The target is translation initiation factor IF-1 from Verrucomicrobiota.

Target sequence: MSRPGHIEEDGIVCEVRSECVCVVQLANGHKLWAGISRRDAGKQRLAVGDRVRVEISVYDVSRGRIVMPVRRETSDDI

Starting nanobody, numbered sequentially along the chain: QVQLQESGGGTVQPGGSLKLSCSAAPEITLSTAFVGWFRQAPGQEREFVAGIFGGGGSTYYADSVKGRFTISRDNAMNAVYLQMNSVKAEDTAVYYCAAHVVQETTDVLEIYTYWGQGTQVTVSS

Backbone model:
């Protein structure tokens, strides 16, 4: 459910810079700064390898907002 | 100065076609960048037209140009194109290409945005 002038893409956290900021690489190879609010960071910490969905403005694709919740693909098979 | 260079602008009749090109200097690698076309008419804000991500080349279009414009990339030529078909008077604007390029250093991820100087497209009715 993207807003006008925004796109949503899936990506993988490839670097964690702080509680609220990470680098995400999209499947197409594009890297961007991705942010999460302090409130959400307290609920779910980001880790390298996490699969995230990012909302990106087409006017500034260097930055995105992580759409909660974050999923981990390999957890809880059992 | 490392820059993007637009070309292919000009005057076109309504319903006609025009192809814009955006070429990058060798040190700018477009194959892993987001490259977008933006346009600005006098007295208006710059608006997104079309974009293409690196890698698999996912493409996005503004609603106003869907079905009429096509963005593409030629990685061997280090270039991105905008094919404009079925043009309308409202497509008259200066068209800019922009690239968001990631440059990674030891401890820093830098994202650089490069803009071209623009190329005029005029749809003459």
């Amino acid at each position: 459910m993207s807003r006008p002038g925004h796109i949503e893409e899936d990506g993988i956290v490839c670097e964690v810079r702080s509680e609220c900021v990470c680098v995400v690489q999209l499947a197409n190879g594009h890297k961007l700064w991705a942010g999460i609010s302090r409130r959400d960071a307290g609920k779910q910490r980001l880790a390298v390898g996490d699969r995230v969905r990012v909302e990106i403005s087409v006017y500034d694709v260097s930055r995105g907002r992580i759409v909660m919740p974050v999923r981990r693909e390999t957890s809880d098979d059992i | 100065q490392v820059q993007l260079q637009e070309s292919g602008g000009g005057t076109v009749q309504p319903g006609g076609s025009l192809k814009l090109s955006c070429s990058a200097a060798p040190e700018i690698t477009l194959s892993t960048a987001f490259v977008g076309w933006f346009r600005q008419a006098p007295g208006q804000e710059r608006e997104f037209v079309a974009g293409i991500f690196g890698g698999g080349g996912s493409t996005y279009y503004a609603d106003s140009v869907k079905g009429r414009f096509t963005i593409s990339r030629d990685n061997a030529m280090n270039a991105v194109y905008l094919q404009m078909n079925s043009v309308k008077a409202e497509d008259t604007a200066v068209y800019y290409c922009a690239a968001h390029v990631v440059q990674e250093t030891t401890d820093v991820l830098e994202i650089y945005t490069y803009w071209g100087q623009g190329t005029q497209v005029t749809v003459s009715s």

All structures and binding changes here are computational predictions, not measurements.

The F53Y/S58T variant is predicted to compromise affinity for the target. In the starting binder's CDR2, F53 rests against target I7, L26, N28 and H30, while S58 grazes target N28. The substitutions add only a hydroxyl and a methyl, which may mean space is tight, but the variant has no reliable pose in which to check.

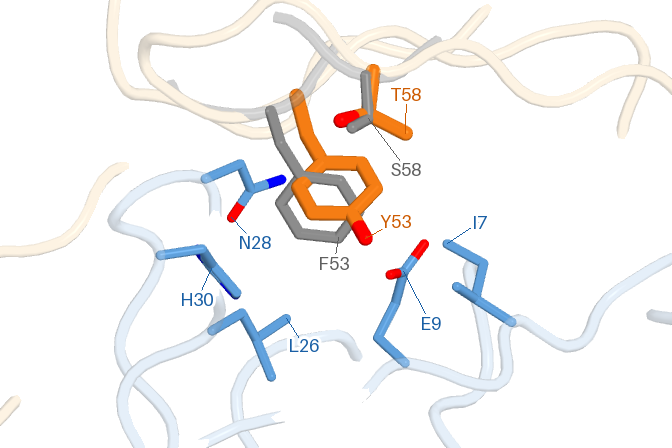
F53Y/S58T near target I7, L26, N28 and H30, with old side chains in gray, new ones in orange and target residues in blue. These views use one predicted model apiece and draw its polar contacts as dashes; the text follows the consensus of the predictions, so the two can differ.

Introduced into the starting binder, F34Q/F53I is a predicted setback for binding. It removes the CDR1 ring that meets target V61 and the CDR2 ring beside target I7 and L26. The new contacts are uncertain, though polar glutamine and smaller isoleucine plausibly cover these nonpolar residues less well.

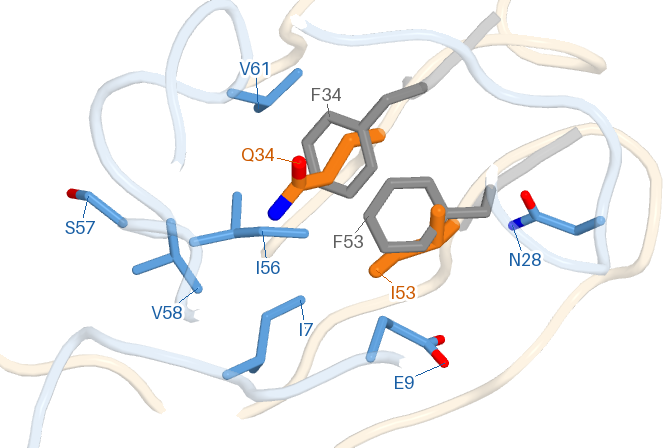
F34Q/F53I with target I7, N28, V58 and V61.

In a word, the prediction for F53E/L109M is worse. Glutamate brings a charge to the partly hydrophobic patch under binder F53, and flexible methionine replaces the CDR3 leucine lying on target V23 and W33. Burying the charge could be costly, but no dependable pose confirms this.

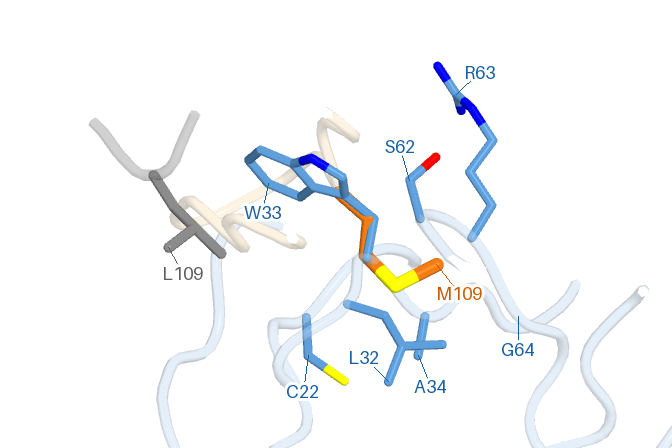
L109M overlaid on the incumbent's pose, near target L32, W33 and S62.

With F53D/I111V, the binder is expected to underperform the incumbent, still the starting design. Aspartate is short and charged where F53 offers a broad ring, and valine shortens the CDR3 side chain touching target L32, W33 and S62. The variant's placement is unclear, and either loss of nonpolar surface could matter.

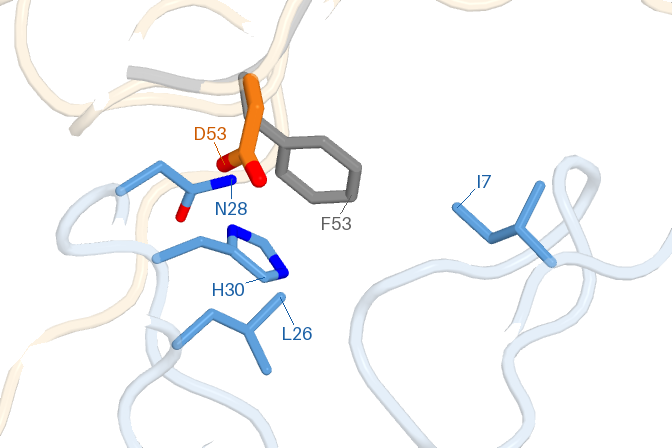
F53D overlaid on the incumbent's pose, among target I7, L26, N28 and H30.

For Y60L/L109P, predicted binding goes down. Y60 in the binder's CDR2 leans on target I7 and hydrogen-bonds to target E9, a bond that a leucine side chain cannot make. Proline removes a backbone NH and may distort CDR3 beside target W33. No convincing complex emerges.

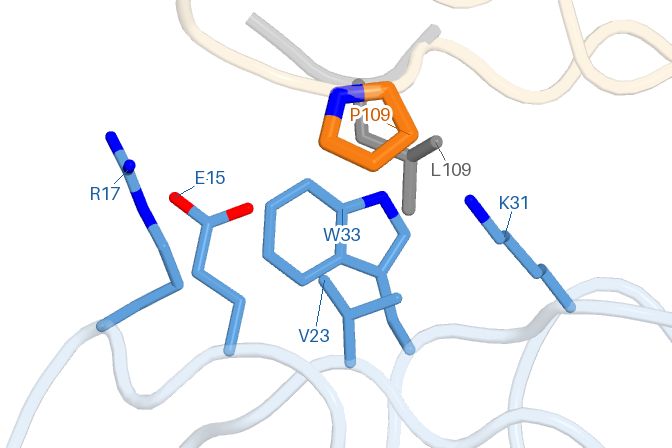
L109P with target V23, K31 and W33.

The F53Y/G56D pair lowers modelled affinity for the target. Tyrosine again adds a hydroxyl to the CDR2 ring, and aspartate replaces a glycine that brushes target N28. Neither variant containing F53Y docks reliably, which casts suspicion on the hydroxyl, although it is never tested alone.

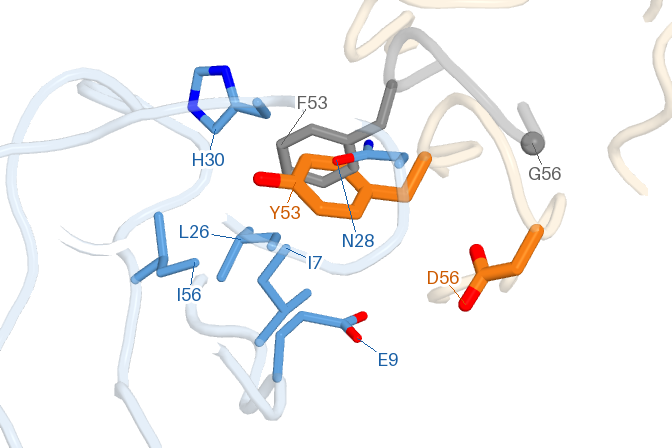
F53Y/G56D with target I7, L26, N28 and H30.

In this binder, Y60K/L109R is a setback for computed binding. Lysine could in principle pair with target E9, but it gives up the ring against target I7, while arginine brings charge to target V23 and W33. Lost hydrophobic contact is a reasonable guess in the absence of a trustworthy pose.

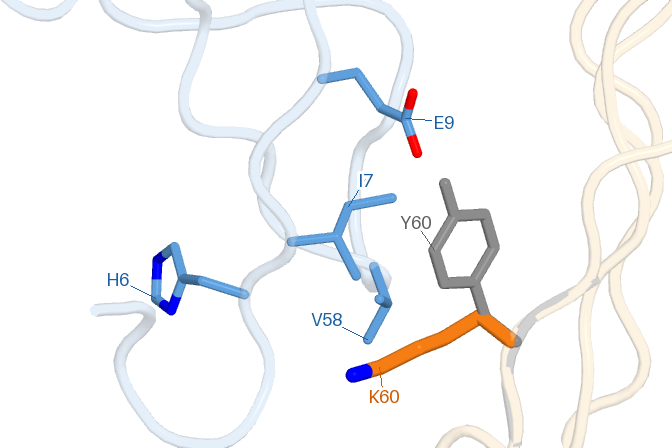
Y60K overlaid on the incumbent's pose, near target I7, E9 and V58.

Summed up in a word, the forecast for F53T/V102Y is worse. Threonine probably cannot span the target patch from I7 to H30 as phenylalanine does, and tyrosine is much bulkier than the CDR3 valine beside target K31. Where the new side chains settle is unresolved.

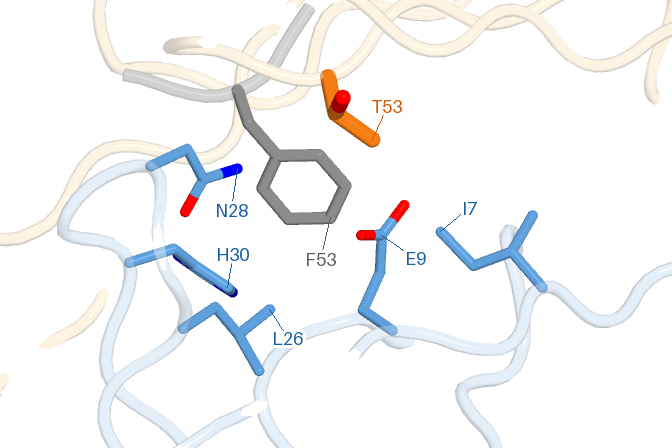
F53T with target I7, L26, N28 and H30.

Carrying H100G/V102D, the binder is predicted to fall behind the incumbent. In CDR3, H100 contacts target V61 and V102 contacts target K31. Glycine deletes the first side chain and may loosen the loop. Aspartate might attract the lysine, but there is no credible pose to show such a pairing.

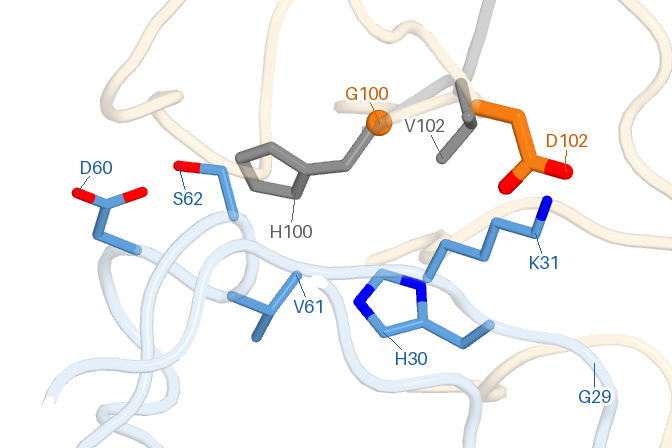
H100G/V102D overlaid on the incumbent's pose, near target H30, K31 and V61.

For Q103E/L109F, predicted binding stays about level, and the incumbent is kept. CDR3 position 103 makes no lasting target contact with either side chain. Binder F109 retains target V23 and W33 and also reaches K31, so this surface appears to accept another hydrophobic residue, though the added contact brings no evident gain.

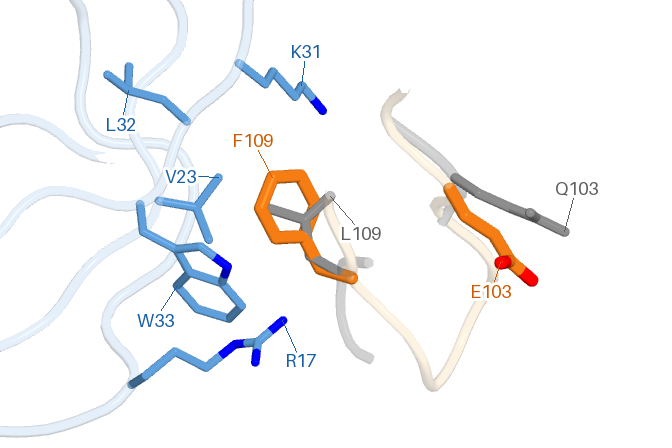
Q103E/L109F with target V23, K31 and W33.

The F34Y/L109W variant weakens predicted affinity for the target. It adds a hydroxyl to the ring facing target V61 and puts a large indole where leucine meets target V23 and W33. Either site may be overfilled, but the complex is too uncertain to tell.

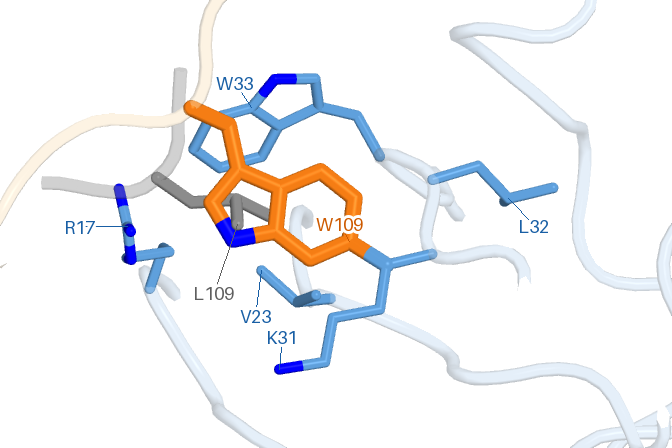
L109W with target V23, K31, L32 and W33.

Introduced into the starting binder, L109I/T113I is a large improvement in predicted binding and becomes the incumbent. Binder I109 keeps target V23 and W33, adds K31 and L32, and forms a backbone hydrogen bond to W33. Its β-branched side chain may favor an extended backbone alongside this target strand. CDR3 position 113, previously without a stable contact, now just reaches target Y59.

Elsewhere, binder F34 and framework F38 gain contact with target V58, and framework R46 gains a backbone hydrogen bond to target Y59. The contacts point toward position 109, but neither substitution is tested separately.

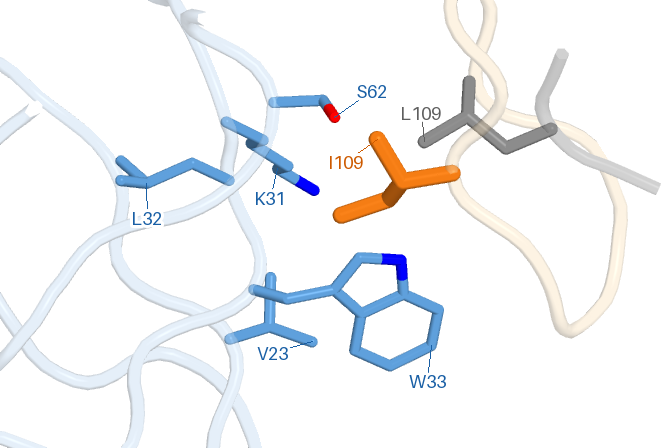
L109I with target V23, K31, L32 and W33, the previous binder overlaid on the new pose.

In brief, the prediction for F53E/G55D is far worse. The incumbent's F53 nestles among target I7, L26, H30 and V61, and its G55 skims target N28. The variant has no settled pose, perhaps because the carboxylates repel each other and suit this largely nonpolar site poorly.

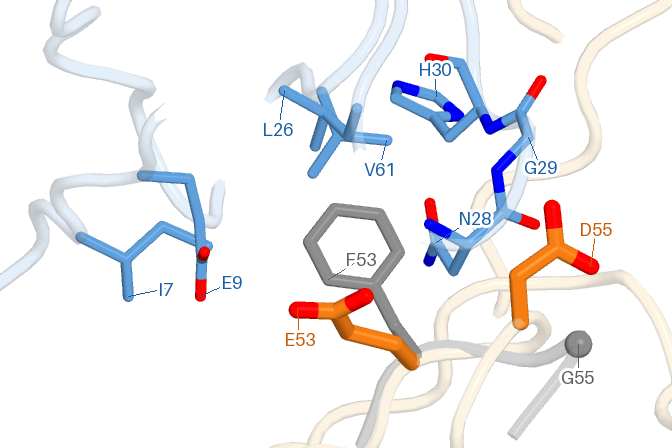
F53E/G55D overlaid on the incumbent's pose, near target I7, L26, N28, H30 and V61.

With G57N/I109Y, the binder is expected to underperform the incumbent by a wide margin. Asparagine replaces a flexible CDR2 glycine at the edge of target N28. Tyrosine may disrupt the fit of binder I109 along target K31 to W33, including the backbone bond, although its own contacts cannot be assigned.

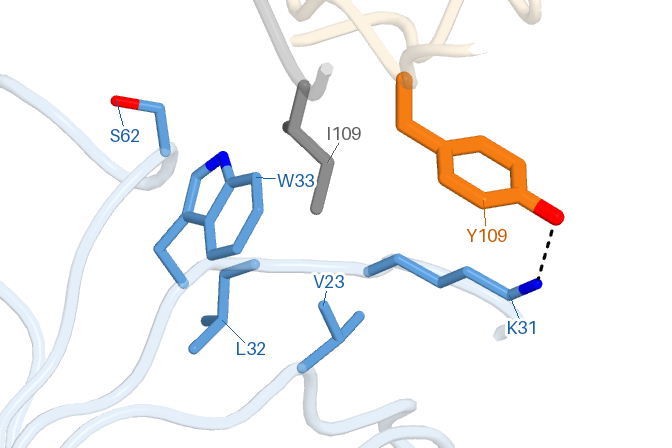
I109Y with target V23, K31, L32 and W33.

For G57D/Y60L, modelled binding drops sharply. Leucine again removes the ring over target I7 and the hydroxyl bonded to target E9, while aspartate adds charge and restricts the loop near target N28. With no reliable structure, either could be responsible.

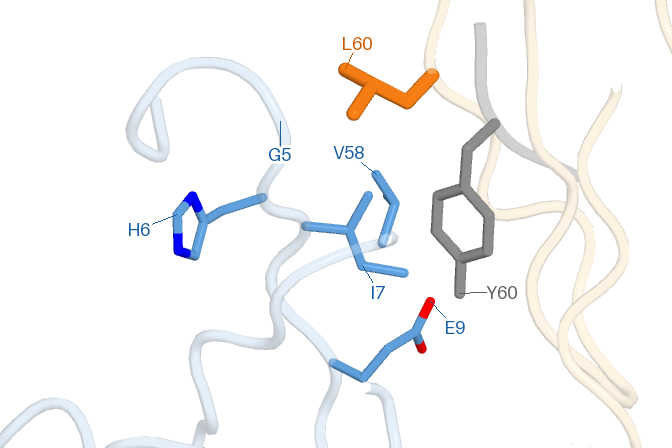
Y60L with target I7, E9 and V58.

The Y60R/I111V variant severely compromises predicted affinity. Binder R60 still touches target I7 and trades tyrosine's hydrogen bond and packing with E9 for a salt bridge. The incumbent's I111 lies against target D60 and S62, whereas valine reaches only S62, and binder F53 also loses target V61. The salt bridge apparently cannot make up for the looser fit.

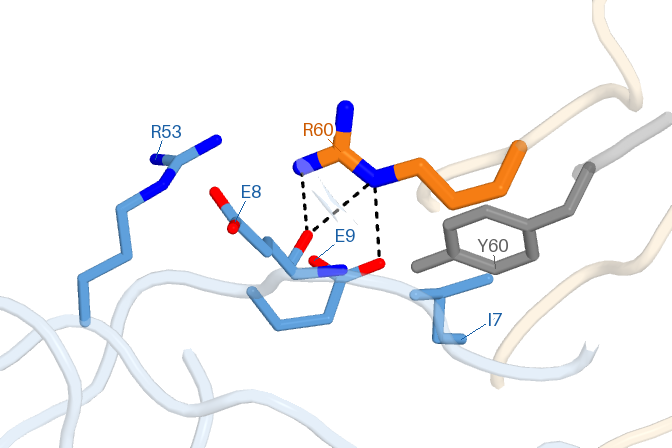
Y60R with target I7, E8, E9 and R53.

Placed in the incumbent, G55K/H100R is a major setback for computed binding. Binder H100 fits against target Y59, D60 and V61 and hydrogen-bonds to the V61 backbone. Arginine may be too long for that niche, and lysine may strain the glycine-rich loop by target N28. The new arrangement remains undetermined.

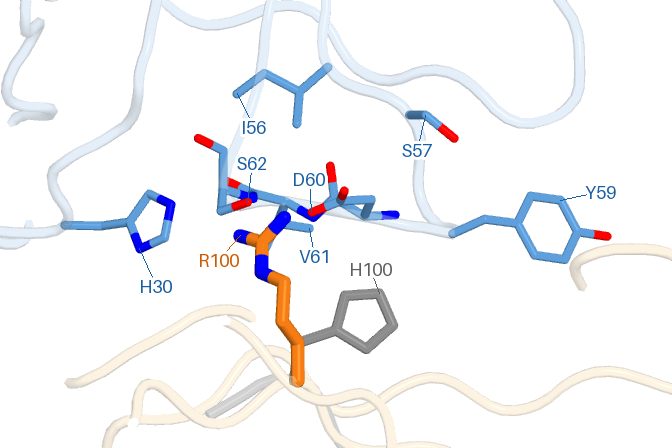
H100R overlaid on the incumbent's pose, near target Y59, D60 and V61.

In a word, the prediction for H100Q/D107G is better, and both substitutions are carried forward. Binder Q100 gives up histidine's packing against target Y59 and D60 but stays on V61 and hydrogen-bonds to the backbones of both V58 and V61. Its amide seems well matched to this target loop.

CDR3 position 107 keeps its backbone hydrogen bond to target R17, which needs no side chain. Binder F34 gains target I7, and binder V102 gains target S62. The benefit could come from either substitution or both.

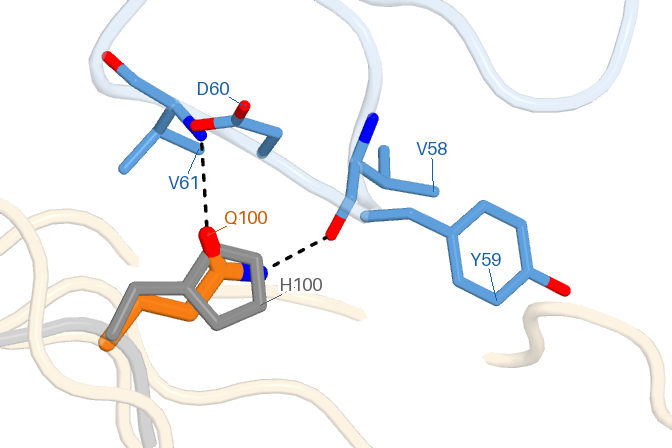
H100Q with target V58, Y59, D60 and V61.

Carrying Q100N/E110T, the binder is predicted to fall far behind the incumbent. Asparagine, a methylene shorter than glutamine, still touches target V61 but loses the backbone hydrogen bonds, and binder V102 loses target S62. CDR3 position 110 has no persistent contact before or after, so insufficient reach at position 100 is the likelier, though unproven, cause.

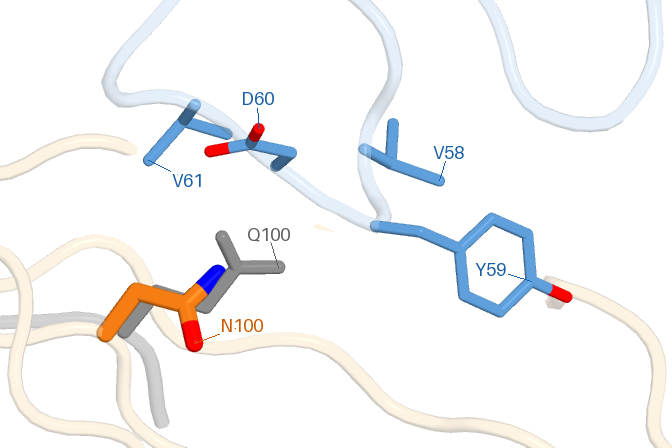
Q100N with target V58, Y59, D60 and V61.

The best design overall carries H100Q/D107G/L109I/T113I. It is predicted to bind far better than the start, with moderate confidence in the modelled interface.

Final sequence: QVQLQESGGGTVQPGGSLKLSCSAAPEITLSTAFVGWFRQAPGQEREFVAGIFGGGGSTYYADSVKGRFTISRDNAMNAVYLQMNSVKAEDTAVYYCAAQVVQETTGVIEIYIYWGQGTQVTVSS

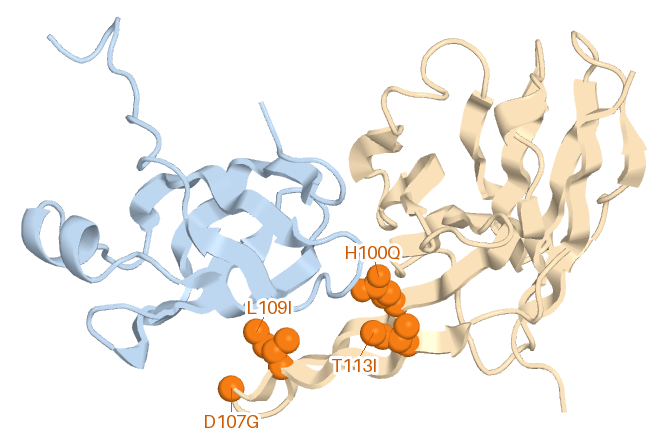
The final complex, with the target in pale blue, the binder in pale orange and the side chains changed by H100Q/D107G/L109I/T113I as orange spheres.

Against this target, the predictions favor closely fitted hydrophobic side chains supported by hydrogen bonds. Binder F34 and F53 cover the area around target I7 and V61, with framework F38 and F48 beside target V58. Tyrosine at binder position 60 supplies both a ring for target I7 and a hydroxyl for target E9. In CDR3, the favored residues are glutamine at 100, long enough to reach the target backbone at V58 and V61, isoleucine at 109 against target V23 and the K31 to W33 strand, and isoleucine at 111 by target D60 and S62. Binder E104 keeps a salt bridge to target K31, though it is never varied.

The predictions disfavor replacing the aromatics at binder positions 34, 53 and 60, putting charged or polar residues in place of CDR2 glycines 55 to 57, and shortening I111. They also disfavor glycine, asparagine or arginine at 100, and methionine, proline, arginine, tryptophan or tyrosine at 109. Because every variant pairs two substitutions, each of these single-position preferences is an inference.